The target is a bacterial DUF3846 domain-containing protein.

Target sequence: MKAILINADERKITAVDAGDPNKSLERLRELIGCEWVQPVVIGENLTLWLDEEGRLKLPKAGFNLKDIPTDFVGNGVLLGGDADQVKPCHVPADIVAMGVKWLAPGEVTPPGRPEIHFI

Starting binder, a nanobody (each chain is numbered sequentially): EVQLVESGGGQVETGGSLRLSCQASGSTSRIFRMAWFRQRPGKEREFVATIIFIDNSTTYGSSVKGRFTISRDNAKSTVYLQMNSLKPEDTAVYYCYANWGLDRSWGQGTQVTVSS

This is the structural model for those sequences.
Amino acid sequence: MKAILINADERKITAVDAGDPNKSLERLRELIGCEWVQPVVIGENLTLWLDEEGRLKLPKAGFNLKDIPTDFVGNGVLLGGDADQVKPCHVPADIVAMGVKWLAPGEVTPPGRPEIHFI
Amino acid sequence: EVQLVESGGGQVETGGSLRLSCQASGSTSRIFRMAWFRQRPGKEREFVATIIFIDNSTTYGSSVKGRFTISRDNAKSTVYLQMNSLKPEDTAVYYCYANWGLDRSWGQGTQVTVSS
């Protein structure tokens, strides 16, 4: 299943294999480098997967997406579908790259709400 | 917006059982994960159990693993916490939690008291 990896540490955007749609959580944890992932729907059939605890791990590199007012922490994975069902990403990596602004550690906005830890 | 209402708390003897319920309402189709947390008197809120909606996978805190079970109904808007073999250290306010996008919702909590 095609996905786009937004690698904030390396400042690279690459097409990657997200594996079997029915086992996507395990692959997402590996690609993002975290135990807990969360989906953010950013468009029709376009969902950004992130470290759910990313803001607890600041300072850390991140990115912003054009027309999305929220800064994102760490690596992100773009897939199609939504929070209930993952689908292949329909957006090419070069198009994703046009919309990405890289953020250095220290540039990501601090959390505005109390954060929680799983385990 | 997602609202959460817990129920099923109460007083029970050591070794007893309780079943907590959490009913979600509002934009429930946006929910990705639900969880139970608890807060013992004078302590920070701590993780108890979670269920991920996409594959129904579950994870438990080490102090409750093997005794507590999180589950969810077929309508997918209510989760349960079955608590067996209760101990006095399980006495706490139990909170339901939901993750939906970048937003999070908490219930108001339900008291569980385990007497010696």

All structures and binding outcomes here are computational predictions rather than measurements, so experiments might show something different.

The first design, p.Thr50Ala/p.Leu102Ser, ranks lower than the starting nanobody, which serves as the baseline. The mutations shorten a CDR2 side chain and make a CDR3 side chain small and polar. Neither nanobody can be placed reliably on the target, so no contact explains the difference.

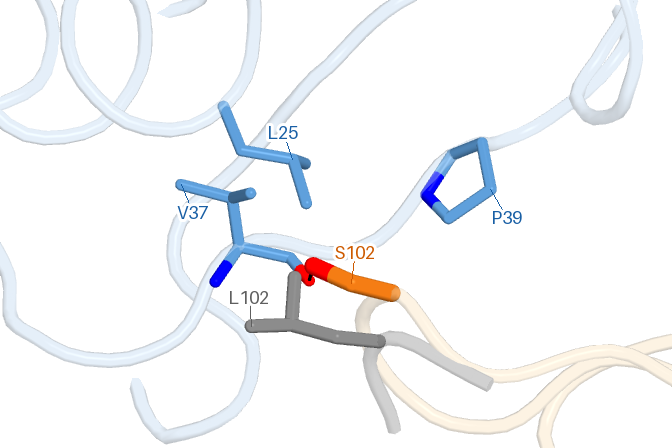
The p.Leu102Ser site near target Leu25, Val37 and Pro39, with the earlier binder overlaid on the new pose (old side chain gray, new side chain orange, target blue). Here and below, any dashes link polar atoms that lie close in one sampled model; the text goes by what most predictions agree on, which may be fewer bonds.

With p.Phe53Gly, the nanobody is expected to be a weaker binder. Glycine removes an aromatic ring from CDR2 and may loosen the loop, but the binding mode is uncertain both before and after.

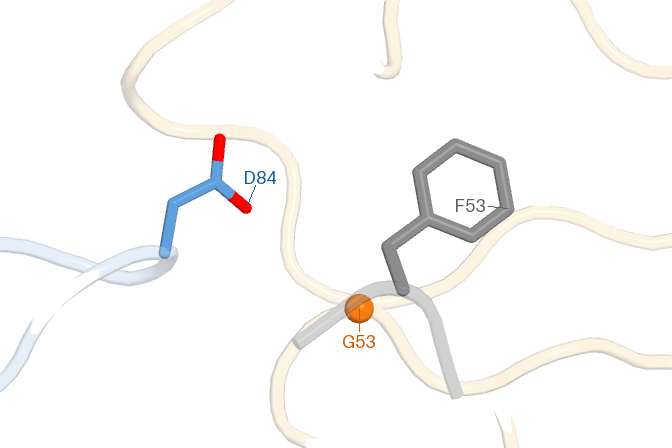
The p.Phe53Gly site with target Asp84.

The CDR1 pair p.Phe32Ser/p.Arg33Tyr ranks below the baseline. A hydrophobic ring gives way to a small hydroxyl group, and a positive charge to a neutral ring. The pose remains unresolved, and the two effects cannot be separated.

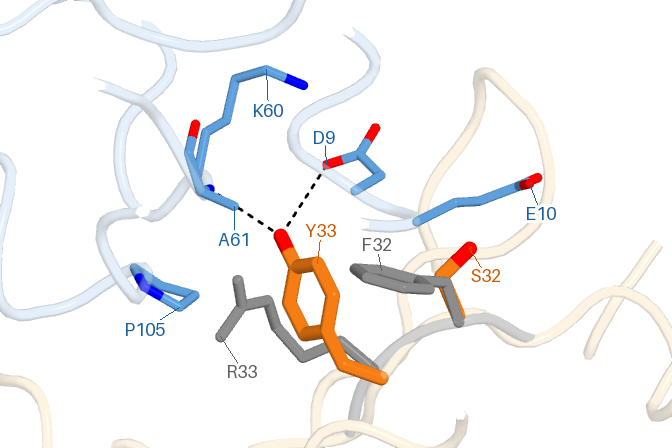
The p.Phe32Ser/p.Arg33Tyr sites near target Asp9, Glu10, Lys60, Ala61 and Pro105, with the earlier binder overlaid on the new pose.

Weaker binding is predicted for p.Ile54Thr/p.Tyr97Ile. This design makes CDR2 more polar and removes an aromatic hydrogen-bond donor from CDR3, again without a dependable model of the interface. The starting sequence is still the baseline.

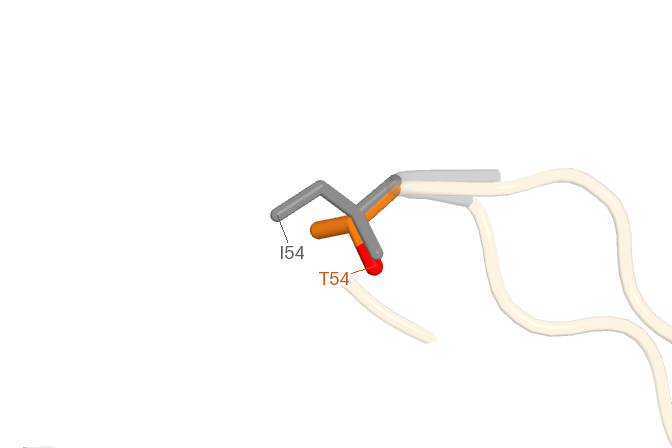
The p.Ile54Thr site, with the earlier binder overlaid on the new pose and no target residue near enough to show.

The single mutation p.Ile54Leu ranks higher and becomes the baseline. Where the isoleucine version has no trustworthy pose, Leu54 in CDR2 rests against the target's helical Leu25 and its loop residues Asp84, Gln85 and Val86. Leucine has the same size as isoleucine but branches farther from the backbone, so shape probably accounts for its better fit between the target's leucine and valine.

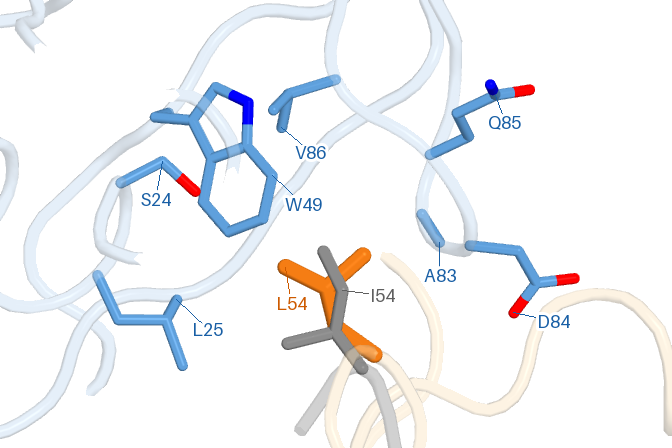
The p.Ile54Leu site with target Leu25, Trp49, Asp84, Gln85 and Val86.

Adding p.Ile52Phe/p.Asp103Asn gives a design expected to bind much more weakly. In the baseline, CDR2 Ile52 lies against target Leu25, while CDR3 Asp103 only grazes target Arg113. The mutant has no well-defined pose. A phenyl ring may crowd the leucine, or losing the negative charge may matter, and the pair cannot distinguish these possibilities.

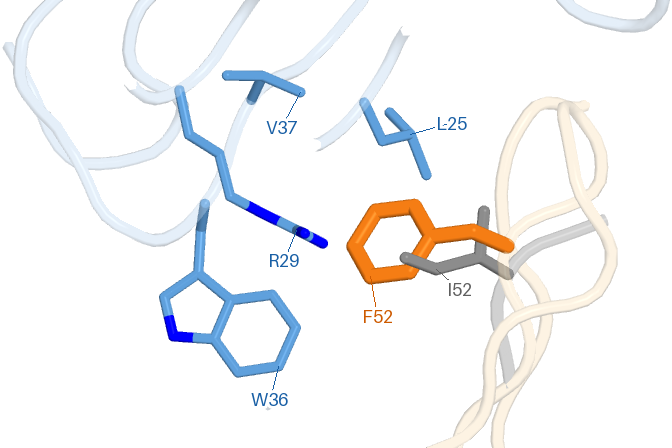
The p.Ile52Phe site with target Leu25, Arg29, Trp36 and Val37.

The design p.Thr58Ile/p.Asn99Leu ranks above the baseline, and both mutations are carried forward. Position 58 in CDR2 makes no lasting target contact with either side chain. In CDR3, Asn99 hydrogen-bonds to target Gln38 and Glu52, whereas Leu99 packs against them. Binder Gly101 also gains a backbone hydrogen bond to Gln38, and binder Phe32 loses contact with that residue. Position 99 is the likelier source of the gain, though it is not isolated. Polar target side chains have methylene groups that can support a nonpolar neighbor.

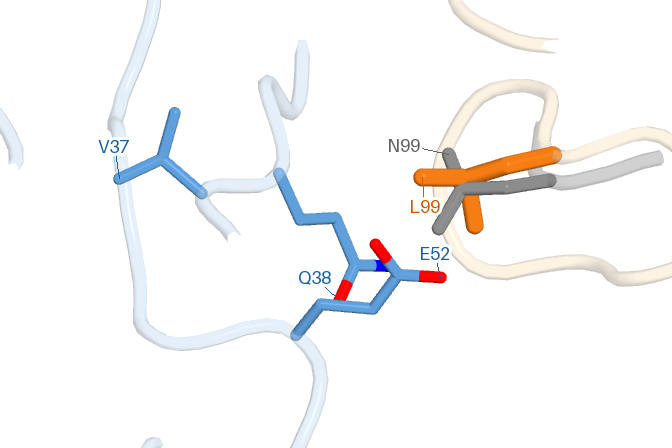
The p.Asn99Leu site with target Val37, Gln38 and Glu52.

For p.Leu102Ala, the prediction is a weaker binder. Leu102 in CDR3 covers target Val40 and Thr70, but alanine merely brushes Gln38 and Val40, and the hydrogen bond from the binder's Gly101 backbone to target Gln38 disappears. The longer side chain appears both to bury nonpolar surface and to hold the loop in place.

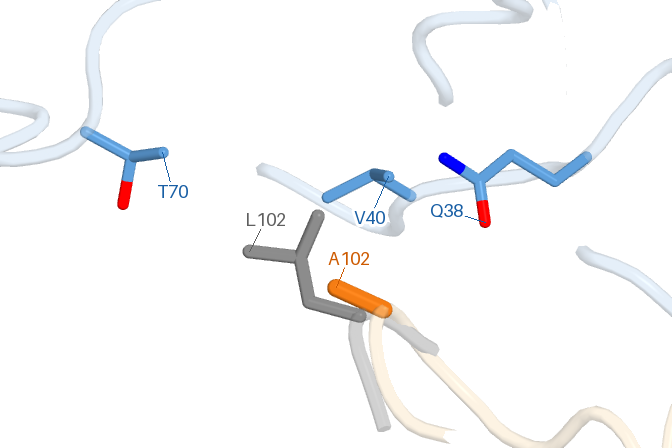
The p.Leu102Ala site with target Gln38, Val40 and Thr70.

At the neighboring position, p.Gly101Leu ranks far lower. The baseline glycine brings the CDR3 backbone close enough to hydrogen-bond to target Gln38, and with leucine the model no longer settles on a pose. There may be little room for a side chain, or the loop may need backbone angles that glycine adopts most easily.

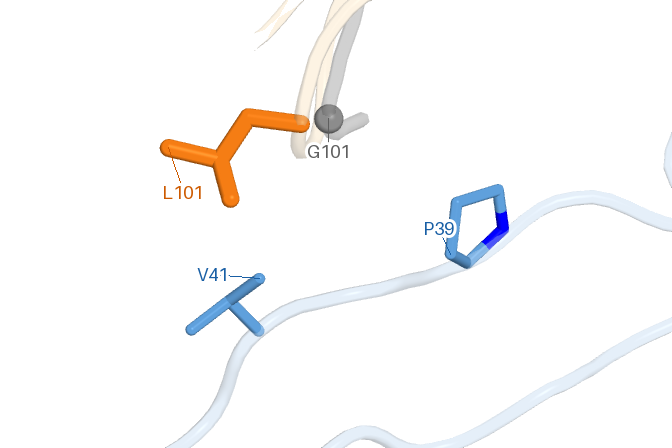
The p.Gly101Leu site with target Pro39 and Val41.

The pair p.Arg30Gly/p.Asn56Gly ranks about level with the baseline and is not kept. Neither Arg30 in CDR1 nor Asn56 in CDR2 engages the target consistently, and the replacements add only a faint contact between Gly30 and target Ala83. In this baseline, both side chains seem dispensable.

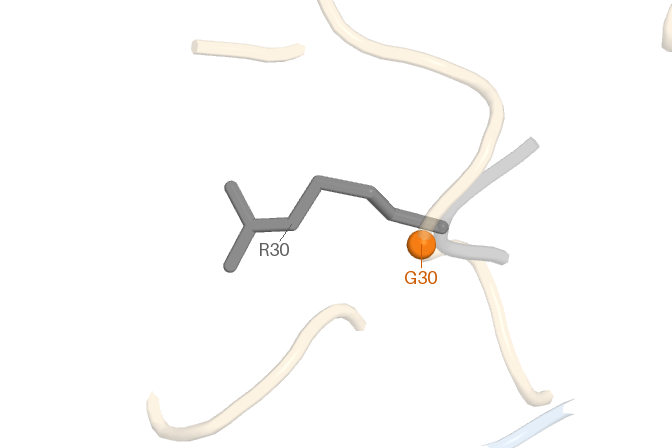
The p.Arg30Gly site, with no target residue near enough to show.

A much weaker binder is expected from p.Phe32Lys/p.Ser57Tyr. Phe32 in CDR1 sits on a hydrophobic patch formed by target Leu25, Pro39 and Trp49, and Ser57 in CDR2 just reaches Leu25. The mutant cannot be positioned with confidence. Burying a charged lysine in that patch would probably be costly, although the bulky tyrosine could also contribute.

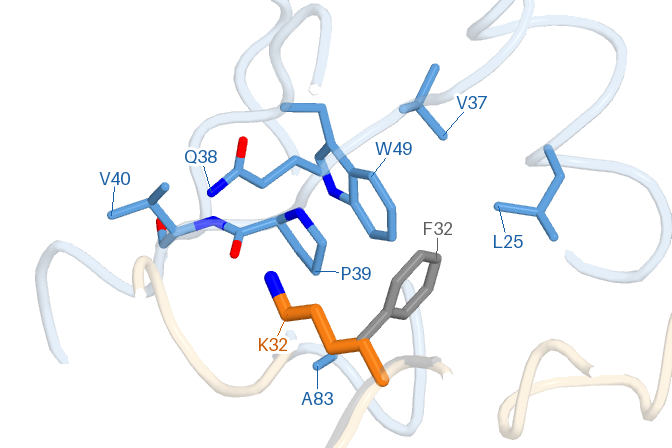
The p.Phe32Lys site with target Leu25, Gln38, Pro39 and Trp49, with the variant overlaid on the earlier design's pose.

On its own, p.Arg104Ser ranks far below the baseline. Arg104 in CDR3 donates a hydrogen bond to the backbone of target Glu52 and forms a salt bridge with target Glu115. Serine lacks both the reach and the charge for these interactions, and the pose becomes uncertain, suggesting that the arginine anchors the loop.

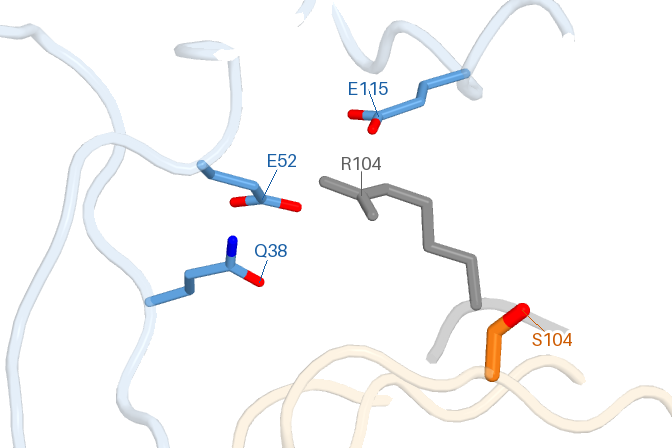
The p.Arg104Ser site with target Gln38, Glu52 and Glu115.

The mutation p.Thr50Ile is predicted to weaken binding greatly. Thr50 in CDR2 lies against target Trp36, while the isoleucine version yields no reliable complex. Although a tryptophan might seem to invite a more hydrophobic partner, the extra bulk may not fit, or the threonine hydroxyl may have a role that the contacts do not reveal.

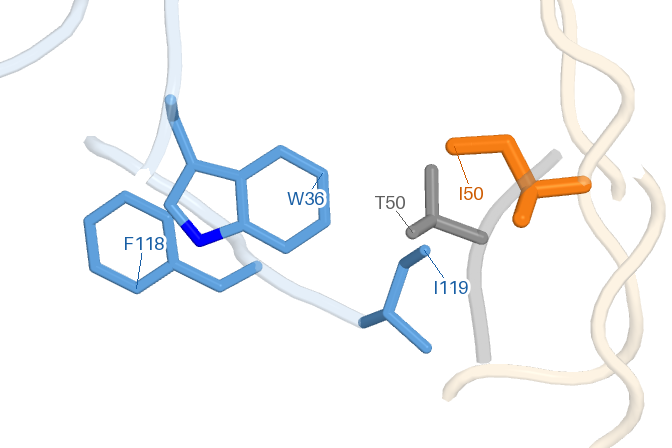
The p.Thr50Ile site with target Trp36, Phe118 and Ile119.

The p.Phe32His design ranks lower. Histidine retains the contacts with target Pro39 and Trp49 and adds a hydrogen bond to the Val37 backbone, but gives up Leu25. Binder Leu54 now reaches target Trp49. Meanwhile, binder Tyr97 and Arg104 lose their hydrogen bonds to target Glu52, and binder Leu99 leaves target Gln38. The new hydrogen bond apparently does not repay these losses. Together with the lysine and serine designs, each carrying a second mutation, this is consistent with a preference for a nonpolar ring.

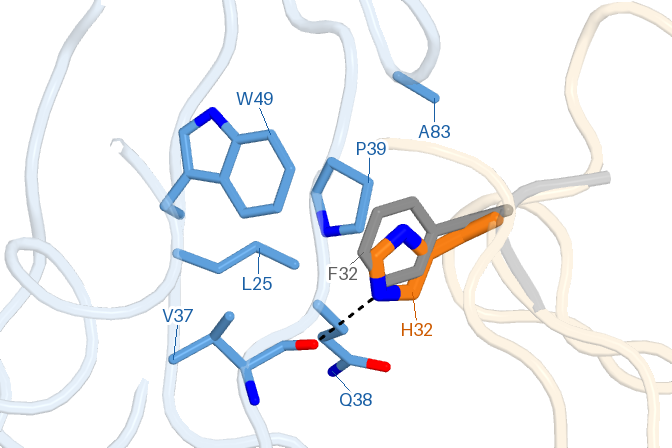
The p.Phe32His site with target Leu25, Val37, Pro39 and Trp49.

With p.Ser29Arg/p.Leu99Val, the nanobody is expected to be a stronger binder, and this design becomes the baseline. CDR1 position 29 only skims target Asp84 as either serine or arginine. The shorter Val99 stays on target Glu52 but withdraws from Gln38, which now packs against binder Phe32 and hydrogen-bonds to binder Arg104. In exchange, the binder loses the Thr59 contact with target Trp36, the Tyr97 hydrogen bond to Glu52 and the Gly101 hydrogen bond to Gln38. Valine may make room around Gln38, and arginine may suit the nearby acidic loop, but neither can be credited alone.

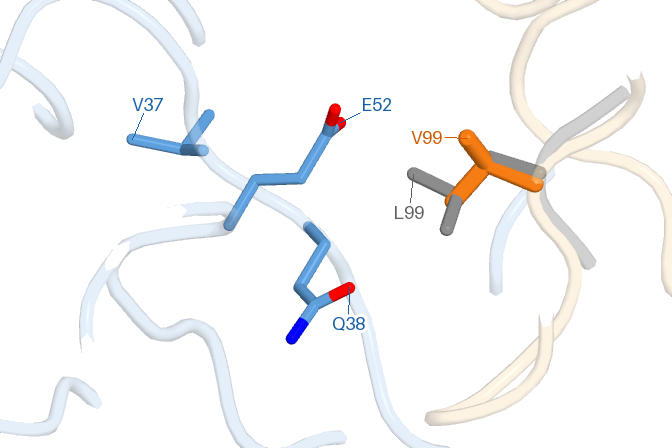
The p.Leu99Val site with target Val37, Gln38 and Glu52.

The CDR3 mutation p.Trp100Lys ranks higher and is retained. Neither tryptophan nor lysine holds a stable contact with the target. The changes appear in CDR1, where Arg29 forms a salt bridge with target Asp82, and Arg30 packs against target Val41 and Asp82. The effect therefore seems indirect: removing the large ring may let the neighboring loop settle, and a positive charge may suit the acidic surface.

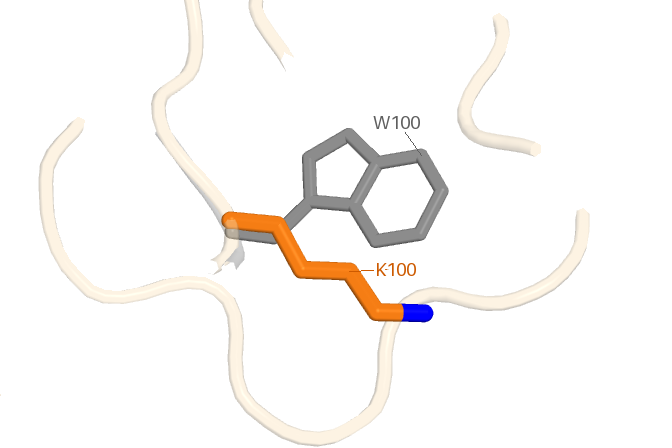
The p.Trp100Lys site, with no target residue near enough to show.

The combination p.Thr59Pro/p.Gly101Glu ranks far lower. CDR2 Thr59 is back against target Trp36 in this baseline, and proline keeps that contact. Gly101 lightly touches target Gln38, Pro39 and Val40, whereas Glu101 hydrogen-bonds to the Val41 backbone, and binder Tyr97 regains its bond to target Glu52. These contacts do not explain the drop. Proline may distort the binder's backbone, or position 101 may tolerate side chains poorly, as the leucine design also suggests.

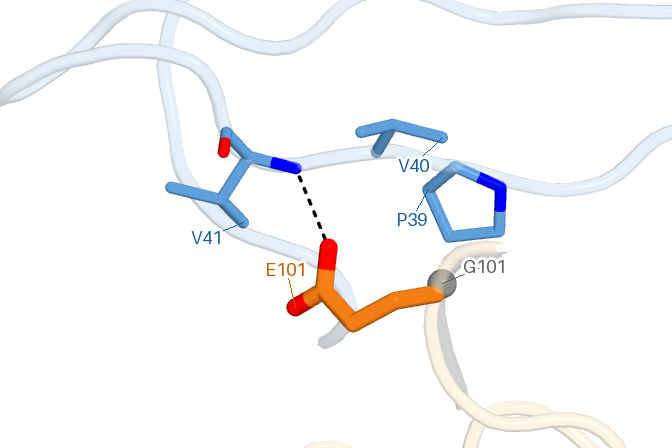
The p.Gly101Glu site with target Pro39, Val40 and Val41.

The best design overall is p.Ser29Arg/p.Ile54Leu/p.Thr58Ile/p.Asn99Val/p.Trp100Lys. It ranks far higher than the starting nanobody, and its interface is predicted with moderate confidence.

Its sequence is: EVQLVESGGGQVETGGSLRLSCQASGSTRRIFRMAWFRQRPGKEREFVATIIFLDNSITYGSSVKGRFTISRDNAKSTVYLQMNSLKPEDTAVYYCYAVKGLDRSWGQGTQVTVSS

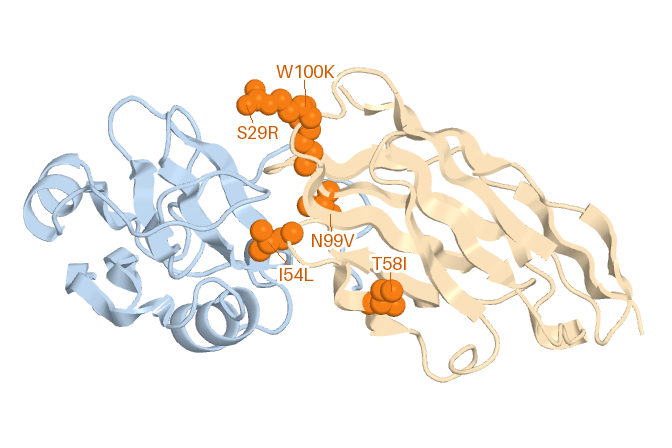
The whole complex, with the target in pale blue, the binder in pale orange and the side chains that differ from the start as orange spheres.

The predictions favor a binder that covers the target's hydrophobic surface with closely fitted side chains. Binder Phe32 supplies a nonpolar ring over target Gln38, Pro39 and Trp49, and Leu54 spans target Leu25, Trp49 and Asp84 to Val86, with Ile52 also on Leu25. Binder Leu102 provides the length to reach target Val40 and Thr70, and the compact Val99 rests on target Glu52. Two threonines, at binder positions 50 and 59, lie against target Trp36, and framework Trp106 meets target Ile116.

Around this core, the modelled interface favors long, positively charged side chains. Binder Arg29 and Arg30 form salt bridges with target Asp82, although Arg30 seemed dispensable in an earlier baseline. Binder Arg33 pairs with target Glu52 and lies along Trp36, while Arg104 hydrogen-bonds to target Gln38 and the Glu52 backbone. Away from direct contact, lysine is preferred to tryptophan at binder position 100.

The predictions argue against polar replacements for binder Phe32, shortening Leu102 or Arg104, enlarging Thr50, and giving Gly101 a bulky side chain. An added hydrogen bond is no sure gain on this target, where the model appears to reward close packing and room for CDR3 to lie against the strand bearing Gln38.